# Tuning a minibinder for a Nocardia WXG100 protein

The target was a WXG100 family type VII secretion target from Nocardia, possibly a single domain of it.

Target sequence: MGKDLDFKGEHAERVAGEVDALSERIQAVLTKISGAETALWGCWGTDKTGQAFANGDNKNGYIASSEGQREVIASYPEFLSGDKGYAPEFRAAAKLLNATEQGNKAEIERPGRARR

Starting 78-residue minibinder: MSRPVTLLRPLLKKMKGGRPGFKQIKKQFKAASDAIKKYKGDNPASKLFEEFADDLEDIADDMEDIFDEAFEILEEAL

Structure prediction before any mutation:
């Protein structure tokens, strides 16, 4: 019975599916952030207090940080679930490892062969 | 062939480098919420930024768990 191989294949597919779901969650959050930035831009006001929040005291405020960090967020859906992303590559790796496991199982079943 | 781990290792490195990015972004949105509350009281903008921080924290935690599990599967197969 190939139960261990079936389990590893199902386990790997579940993990790949979780990566795909994570990619979707990241896209949803990015969409919410982008919409909120449009609607709330400048919510900190034009007084000294609000400008300190937006710009900081050495270009370390919200604006500078947000632009760089949003690029990081936006890079993840393709990286996780794109055609050459983690999920499809992980599925391919799991398929190849299942094929290797089948070969090892056949070696064990032959009389006189070395153990795994 | 051991090509599957070799192909995934650069992606894993990129992903592990991105996890601190998500936690840093979370800290920024939390700081934005706190700063707005400090000067203007609790309001819809501060609450929205706090919600973004919470969402990103959840994503970062789940990302760590999912990728640790994926890495364990690959390491055990080697």
């Amino acid at each position: 019975m190939g139960k261990d191989l079936d389990f590893k294949g199902e386990h790997a597919e579940r993990v790949a599916g979780e990566v795909d779901a994570l990619s979707e969650r990241i896209q949803a959050v990015l969409t919410k952030i982008s919409g909120a930035e449009t609607a709330l831009w400048g919510c900190w006001g034009t007084d000294k207090t609000g400008q300190a929040f937006a710009n900081g005291d050495n270009k370390n405020g919200y604006i500078a940080s947000s632009e760089g960090q949003r690029e990081v967020i936006a890079s993840y859906p393709e990286f996780l679930s794109g055609d050459k992303g983690y999920a499809p590559e992980f599925r391919a790796a799991a398929k190849l490892l299942n094929a290797t496991e089948q070969g090892n199982k056949a070696e064990i079943e032959r009389p006189g062969r070395a153990r795994r | 062939m051991s090509r599957p781990v070799t192909l995934l290792r650069p992606l894993l490195k990129k992903m592990k480098g991105g996890r601190p990015g998500f936690k840093q972004i979370k800290k920024q949105f939390k700081a934005a919420s706190d700063a707005i509350k400090k000067y203007k009281g609790d309001n819809p903008a501060s609450k929205l930024f706090e919600e973004f921080a919470d969402d990103l924290e959840d994503i970062a935690d789940d990302m760590e768990d999912i990728f640790d599990e994926a890495f364990e599967i690959l390491e055990e197969a080697l």

The binder's two helices lay along a largely helical site. The target offered a hydrophobic stretch around Leu22, Ile26, Val29 and Ile73, flanked by Arg25 and Lys32, and an aromatic patch at Tyr86 and Phe90.

All structures and binding effects here were computed, not measured. Each variant was built on the incumbent, the best design so far, and compared with it. Mutated residues belong to the binder, and their contact partners to the target.

## Variant 1

The mutations were phenylalanine 22 to lysine, aspartate 55 to tyrosine and isoleucine 59 to tyrosine. Phe22 and Ile59 had both touched Ile26, while Asp55 paired with Lys32. The resulting complex was predicted to be looser than the starting one.

Tyr55 met Val29 and Tyr59 met Leu22 and Ile26, but Lys22 found no steady partner. Bulkier rings or the new charge may have displaced the binder.

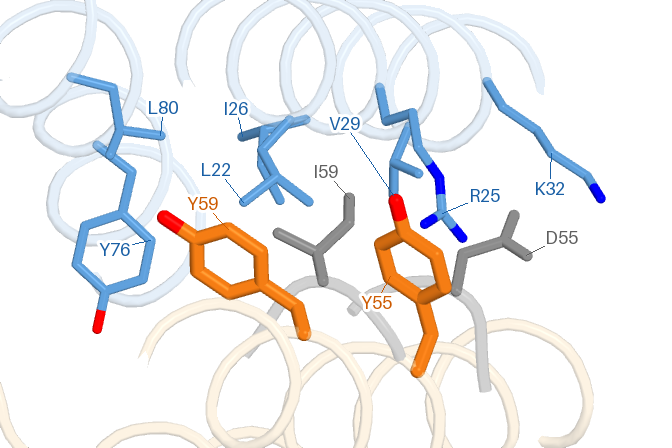
Isoleucine 59 and aspartate 55 to tyrosine, with old side chains gray, new ones orange and target residues, including Leu22, Ile26 and Val29, blue. These views use one predicted model apiece and draw its polar contacts as dashes; only those that persist from model to model count as bonds in the text.

## Variant 2

This variant changed leucine 11 to phenylalanine, alanine 32 to arginine and phenylalanine 49 to tyrosine. Only Leu11 had made substantial contact, with Tyr86 and Glu89. Following these mutations, the modelled complex was about equally stable, and the incumbent stayed.

Arg32 hydrogen-bonded to Gln69 and Tyr49 to Tyr62, but Phe11 merely grazed Tyr86, perhaps cancelling those gains.

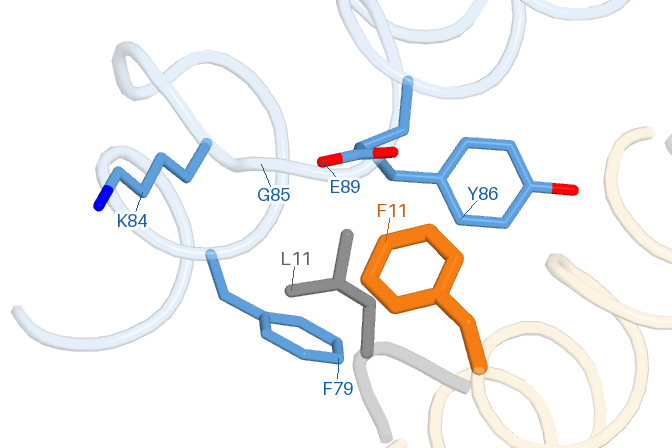
Leucine 11 to phenylalanine, beside target Tyr86 and Glu89.

## Variant 3

Next came leucine 12 to lysine, aspartate 55 to glutamate and aspartate 62 to leucine. The aspartates had formed salt bridges with Lys32 and Arg25, respectively. Predicted affinity held, and nothing was carried forward.

Glu55 took over Arg25 and Leu62 reached Leu22, suggesting that the original charge pairs were replaceable.

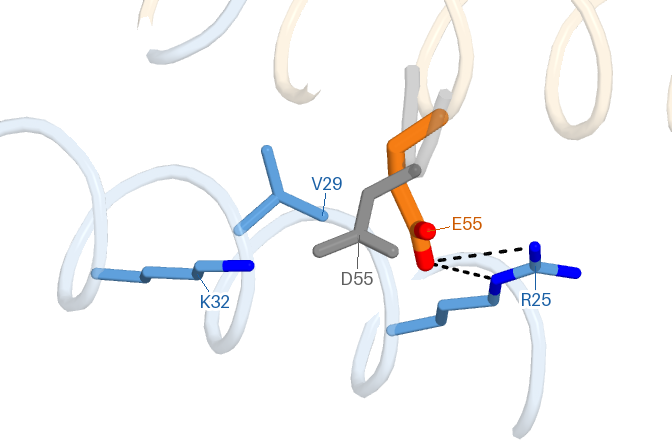
Aspartate 55 to glutamate, with target Arg25, Val29 and Lys32.

## Variant 4

The mutations were methionine 15 to isoleucine, glycine 21 to lysine and phenylalanine 22 to valine. Only Phe22 had steady partners, Ile26 and Tyr76. Affinity was gained in the prediction, making this the incumbent.

The binder shifted, setting Ile15 against Tyr86, Glu89 and Phe90, Lys21 against Phe79 and Val22 against Tyr86. Together they probably buried the aromatic patch more fully.

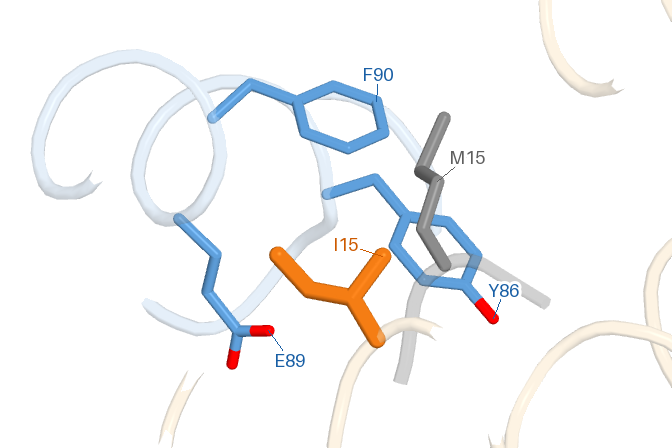
Methionine 15 to isoleucine near target Tyr86, Glu89 and Phe90, with the old binder overlaid on the new pose.

## Variant 5

This variant combined lysine 21 to tyrosine, phenylalanine 52 to isoleucine and alanine 70 to leucine. Lys21 had touched Phe79; Phe52, Lys32, Ile33 and Ala36; and Ala70, Phe90. The substitutions were computed to be roughly neutral for affinity and were not kept.

Tyr21 disengaged and Ile52 retained only Lys32, while Leu70 added Val15, possibly compensating.

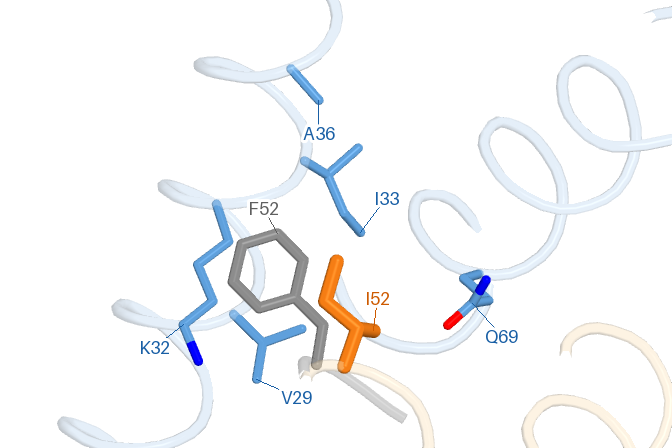
Phenylalanine 52 to isoleucine, beside target Lys32, Ile33 and Ala36.

## Variant 6

The changes were isoleucine 15 to threonine, glutamine 28 to asparagine and tyrosine 39 to glutamate. Ile15 had covered the aromatic patch, Gln28 had hydrogen-bonded to Tyr76, and Tyr39 had lain against Phe53 and the Asn60 loop. The predicted complex was looser than the incumbent's.

Thr15 hydrogen-bonded to Tyr86 but left Phe90, Asn28 met Gln69, and Glu39 only brushed Thr49. Polar replacements likely sacrificed useful packing.

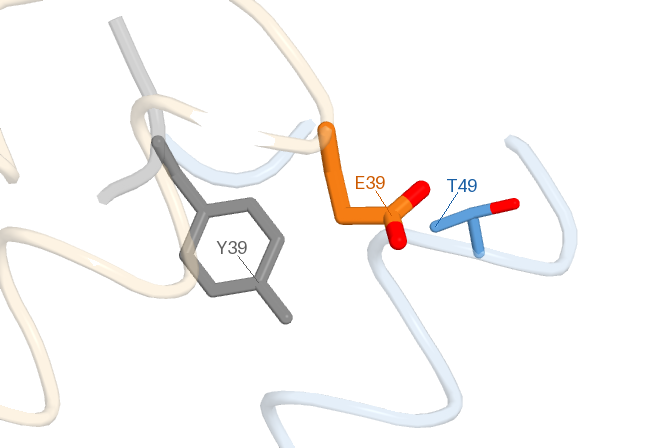
Tyrosine 39 to glutamate near target Thr49, with the binders overlaid.

## Variant 7

Next came glycine 18 to isoleucine, glutamine 28 to asparagine and glutamate 76 to aspartate. Gly18's backbone had hydrogen-bonded to Tyr86 and Gln28 to target Tyr76, while binder Glu76 paired with Lys8. Afterward, the modelled complex was less stable.

Ile18 rested against Tyr86 without that bond, Asn28 bonded to Gln69 through its backbone, and Asp76 scarcely reached Lys8. The shortened side chains may have lacked the necessary reach.

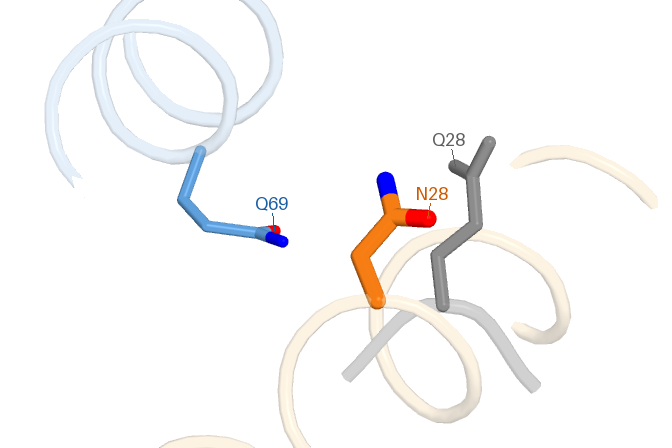
Glutamine 28 to asparagine near target Gln69, with the binders overlaid.

## Variant 8

This variant changed isoleucine 15 to arginine, glycine 41 to alanine and leucine 56 to phenylalanine. Ile15 had occupied the aromatic patch, Gly41 had grazed Phe53, and Leu56 had touched Val29 and Ile73. As a result, predicted affinity decreased sharply.

Phe56 added Ile33, but Arg15 and Ala41 lacked steady partners. A long, charged arginine probably suited the patch poorly.

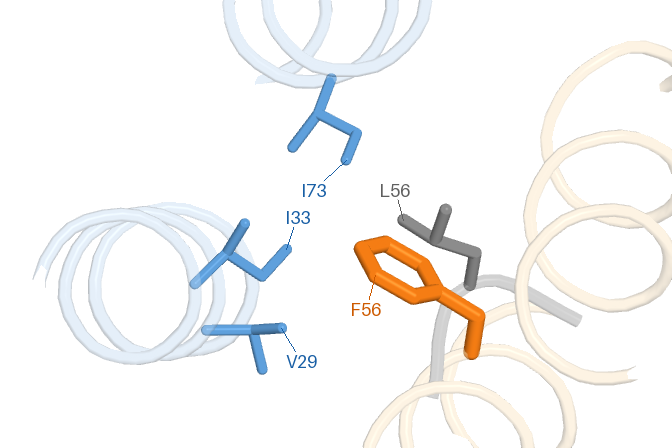
Leucine 56 to phenylalanine, among target Val29, Ile33 and Ile73.

## Variant 9

The mutations were proline 4 to leucine, isoleucine 25 to phenylalanine and leucine 48 to glutamine. Pro4 had touched Leu96 and Thr100, Ile25 had met Tyr76 and Phe79, and Leu48 had met Ala36 and Leu40. The variant gained computed affinity and became the incumbent.

Leu4 moved to Lys8 and Gln48 retained Leu40. Phe25 settled against Ile73 and Tyr76, perhaps filling that space better, while binder Lys14 gained a hydrogen bond to Lys84's backbone.

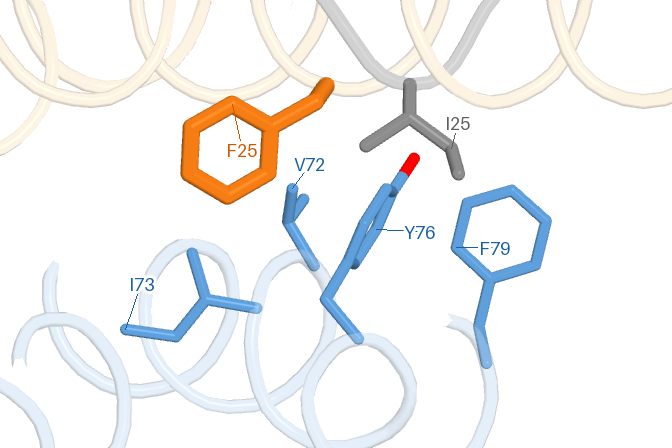
Isoleucine 25 to phenylalanine, with target Ile73, Tyr76 and Phe79.

## Variant 10

This variant combined methionine 1 to serine, isoleucine 15 to glycine and lysine 40 to phenylalanine. Only Ile15 had been firmly engaged, with Tyr86 and Phe90. The substitutions greatly reduced predicted affinity.

Phe40 reached Cys43 and Phe53, but Gly15 hardly met Tyr86. Glycine likely left the patch uncovered and may have loosened the helix.

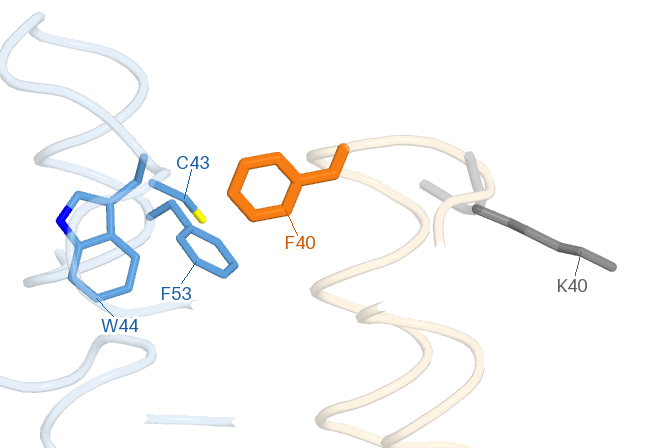
Lysine 40 to phenylalanine near target Cys43, Trp44 and Phe53, with the binders overlaid.

## Variant 11

The changes were alanine 32 to isoleucine, lysine 40 to phenylalanine and alanine 70 to serine. Ala32 had skimmed Ser65 and Gln69, Lys40 had grazed Phe53, and Ala70 had touched Val15. This complex was expected to be looser than the incumbent's.

All three made more contact, with Ser70 hydrogen-bonding to Tyr86. However, the binder shifted, and its Lys14 and Gly18 lost backbone bonds to Tyr86, which may have outweighed the local gains.

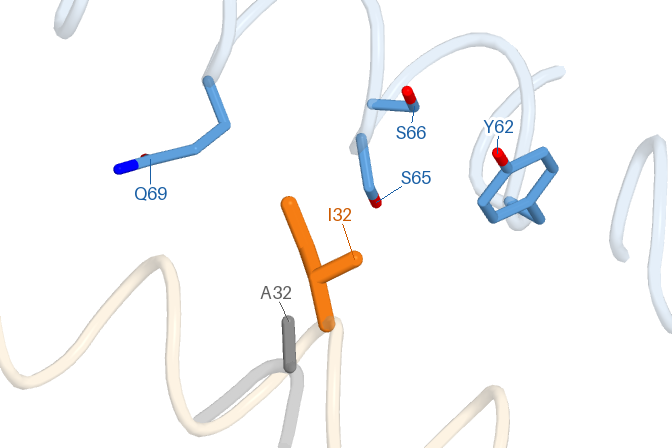
Alanine 32 to isoleucine near target Ser65 and Gln69, with the binders overlaid.

## Variant 12

Next came isoleucine 36 to valine, tyrosine 39 to glutamate and isoleucine 66 to valine. Ile36 had touched Phe53 and Tyr62, Tyr39 had hydrogen-bonded to Asp57, and Ile66 had met Glu18 and Leu22. Following these mutations, the computed complex was less stable.

Both valines kept their partners, whereas Glu39 touched only Phe53. Losing the tyrosine's hold on the target loop was the likeliest cost.

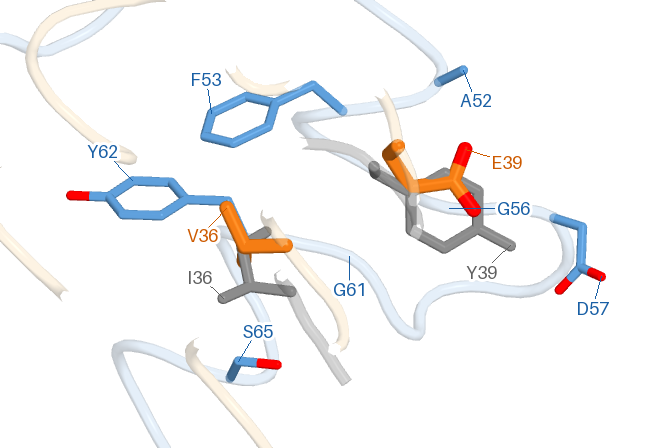
Tyrosine 39 to glutamate and isoleucine 36 to valine, with target Phe53, Asp57 and Tyr62.

## Variant 13

This variant changed leucine 11 to alanine, glycine 18 to asparagine and glutamine 48 to tyrosine. Leu11 had covered Glu89, Phe90 and Ala93, Gly18 had bonded to Tyr86, and Gln48 had touched Leu40. Predicted affinity fell steeply.

Tyr48 kept Leu40, but Ala11 and Asn18 made only glancing contact, and binder Lys14 left Tyr86. The first helix apparently lost its seat on the aromatic patch.

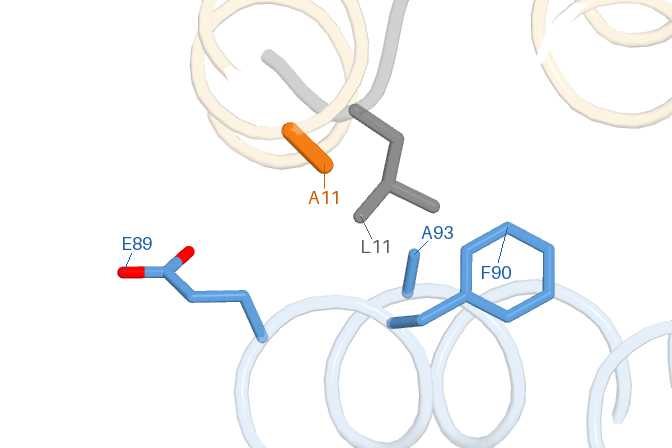
Leucine 11 to alanine, facing target Glu89, Phe90 and Ala93.

## Variant 14

The mutations were leucine 4 to alanine, isoleucine 36 to alanine and phenylalanine 52 to tryptophan. Leu4 had touched Lys8, Ile36 had met Phe53 and Tyr62, and Phe52 had covered Lys32, Ile33 and Ala36. Modelled affinity was gained, and this became the incumbent.

Both alanines largely disengaged. Trp52 kept the old partners, added Val29 and Tyr62, and hydrogen-bonded to Gln69. Its broader ring, with a hydrogen-bond donor that phenylalanine lacks, plausibly bridged the target's helices better.

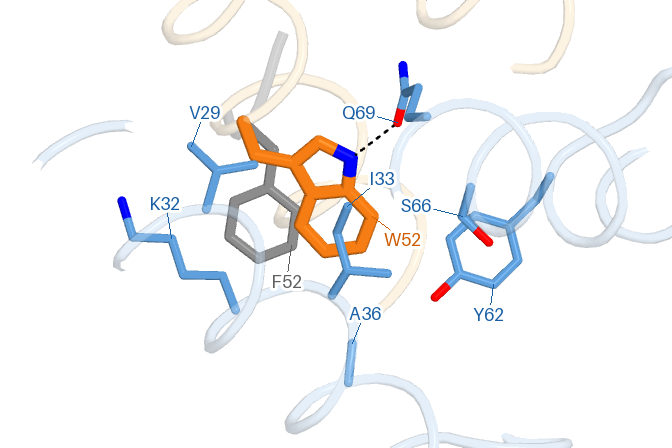
Phenylalanine 52 to tryptophan, among target Val29, Ile33, Tyr62 and Gln69.

## Variant 15

This variant combined lysine 21 to leucine, alanine 32 to serine and alanine 45 to glycine. Lys21 had engaged Ser75, Tyr76 and Phe79, while Ala45 nestled among Leu40, Trp44, Phe53 and Tyr62. The substitutions strongly reduced predicted affinity.

Ser32 hydrogen-bonded to Gln69, but Leu21 kept only Tyr76 and Gly45 just brushed Leu40. Since replacing Lys21 had been tolerated in variant 5, the emptied alanine pocket was a reasonable, though unproven, explanation.

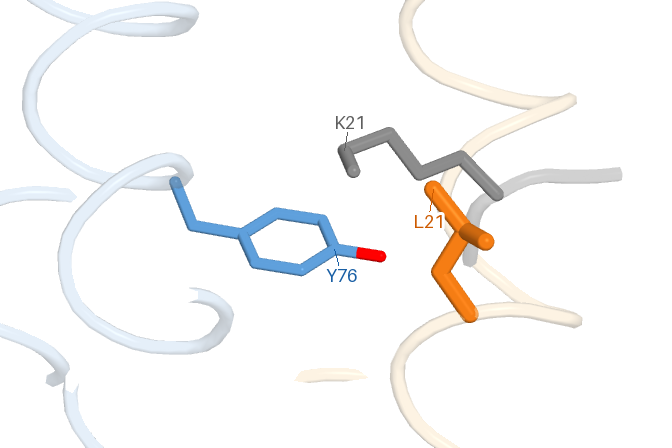
Lysine 21 to leucine near target Tyr76, with the binders overlaid.

## Variant 16

The changes were phenylalanine 29 to leucine, phenylalanine 49 to valine and isoleucine 59 to threonine. Phe29 had touched Gln69, Val72 and Ile73, Phe49 had met Tyr62 and Ser65, and Ile59 had met Arg25 and Ile26. The complex was predicted to be about as tight as before, so the incumbent stayed.

Leu29 retained Val72 and Val49 retained Tyr62. Thr59 added a hydrogen bond to Arg25, perhaps offsetting the reduced packing.

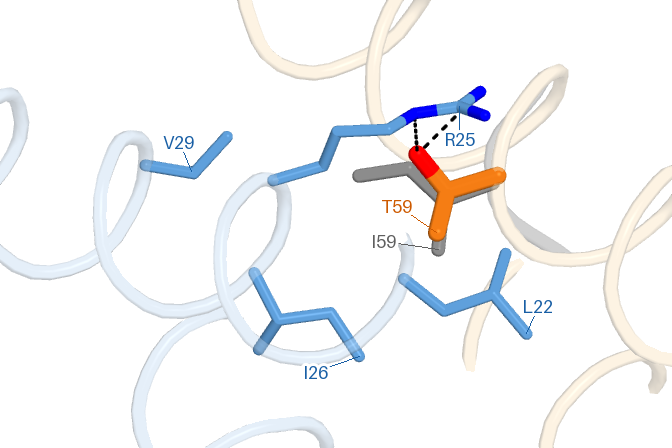
Isoleucine 59 to threonine, beside target Arg25 and Ile26.

## What the predictions favor

Variant 14 was the best design, predicted to bind far better than the start. It accumulated the mutations of variants 4, 9 and 14, with alanine superseding leucine at position 4.

Final sequence: MSRAVTLLRPLLKKIKGGRPKVKQFKKQFKAASDAAKKYKGDNPASKQFEEWADDLEDIADDMEDIFDEAFEILEEAL

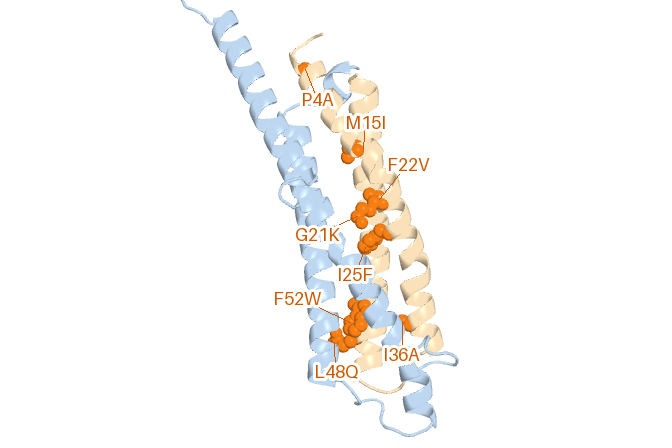
The final complex, with the target pale blue, the binder pale orange and side chains that differ from the start as orange spheres.

Because mutations came in threes, each position's role is an inference. The predictions favor aliphatic binder side chains, Leu11 and especially Ile15, on the target's Tyr86 and Phe90 patch, supported by backbone bonds from binder Lys14 and Gly18. They also favor binder aromatics: Phe25 against target Ile73 and Tyr76, Trp52 between Ile33 and Tyr62, and Tyr39 on the Asn60 loop. Binder Ala45 appears to suit the pocket by target Trp44, while positions 29, 49, 55 and 62 allow some latitude.

The predictions disfavor a polar residue or glycine at binder position 15, glutamate at 39 and, less certainly, shrinking positions 11, 28 or 45 or enlarging 18. They also argue against adding contacts elsewhere at the expense of the first helix's seat on Tyr86.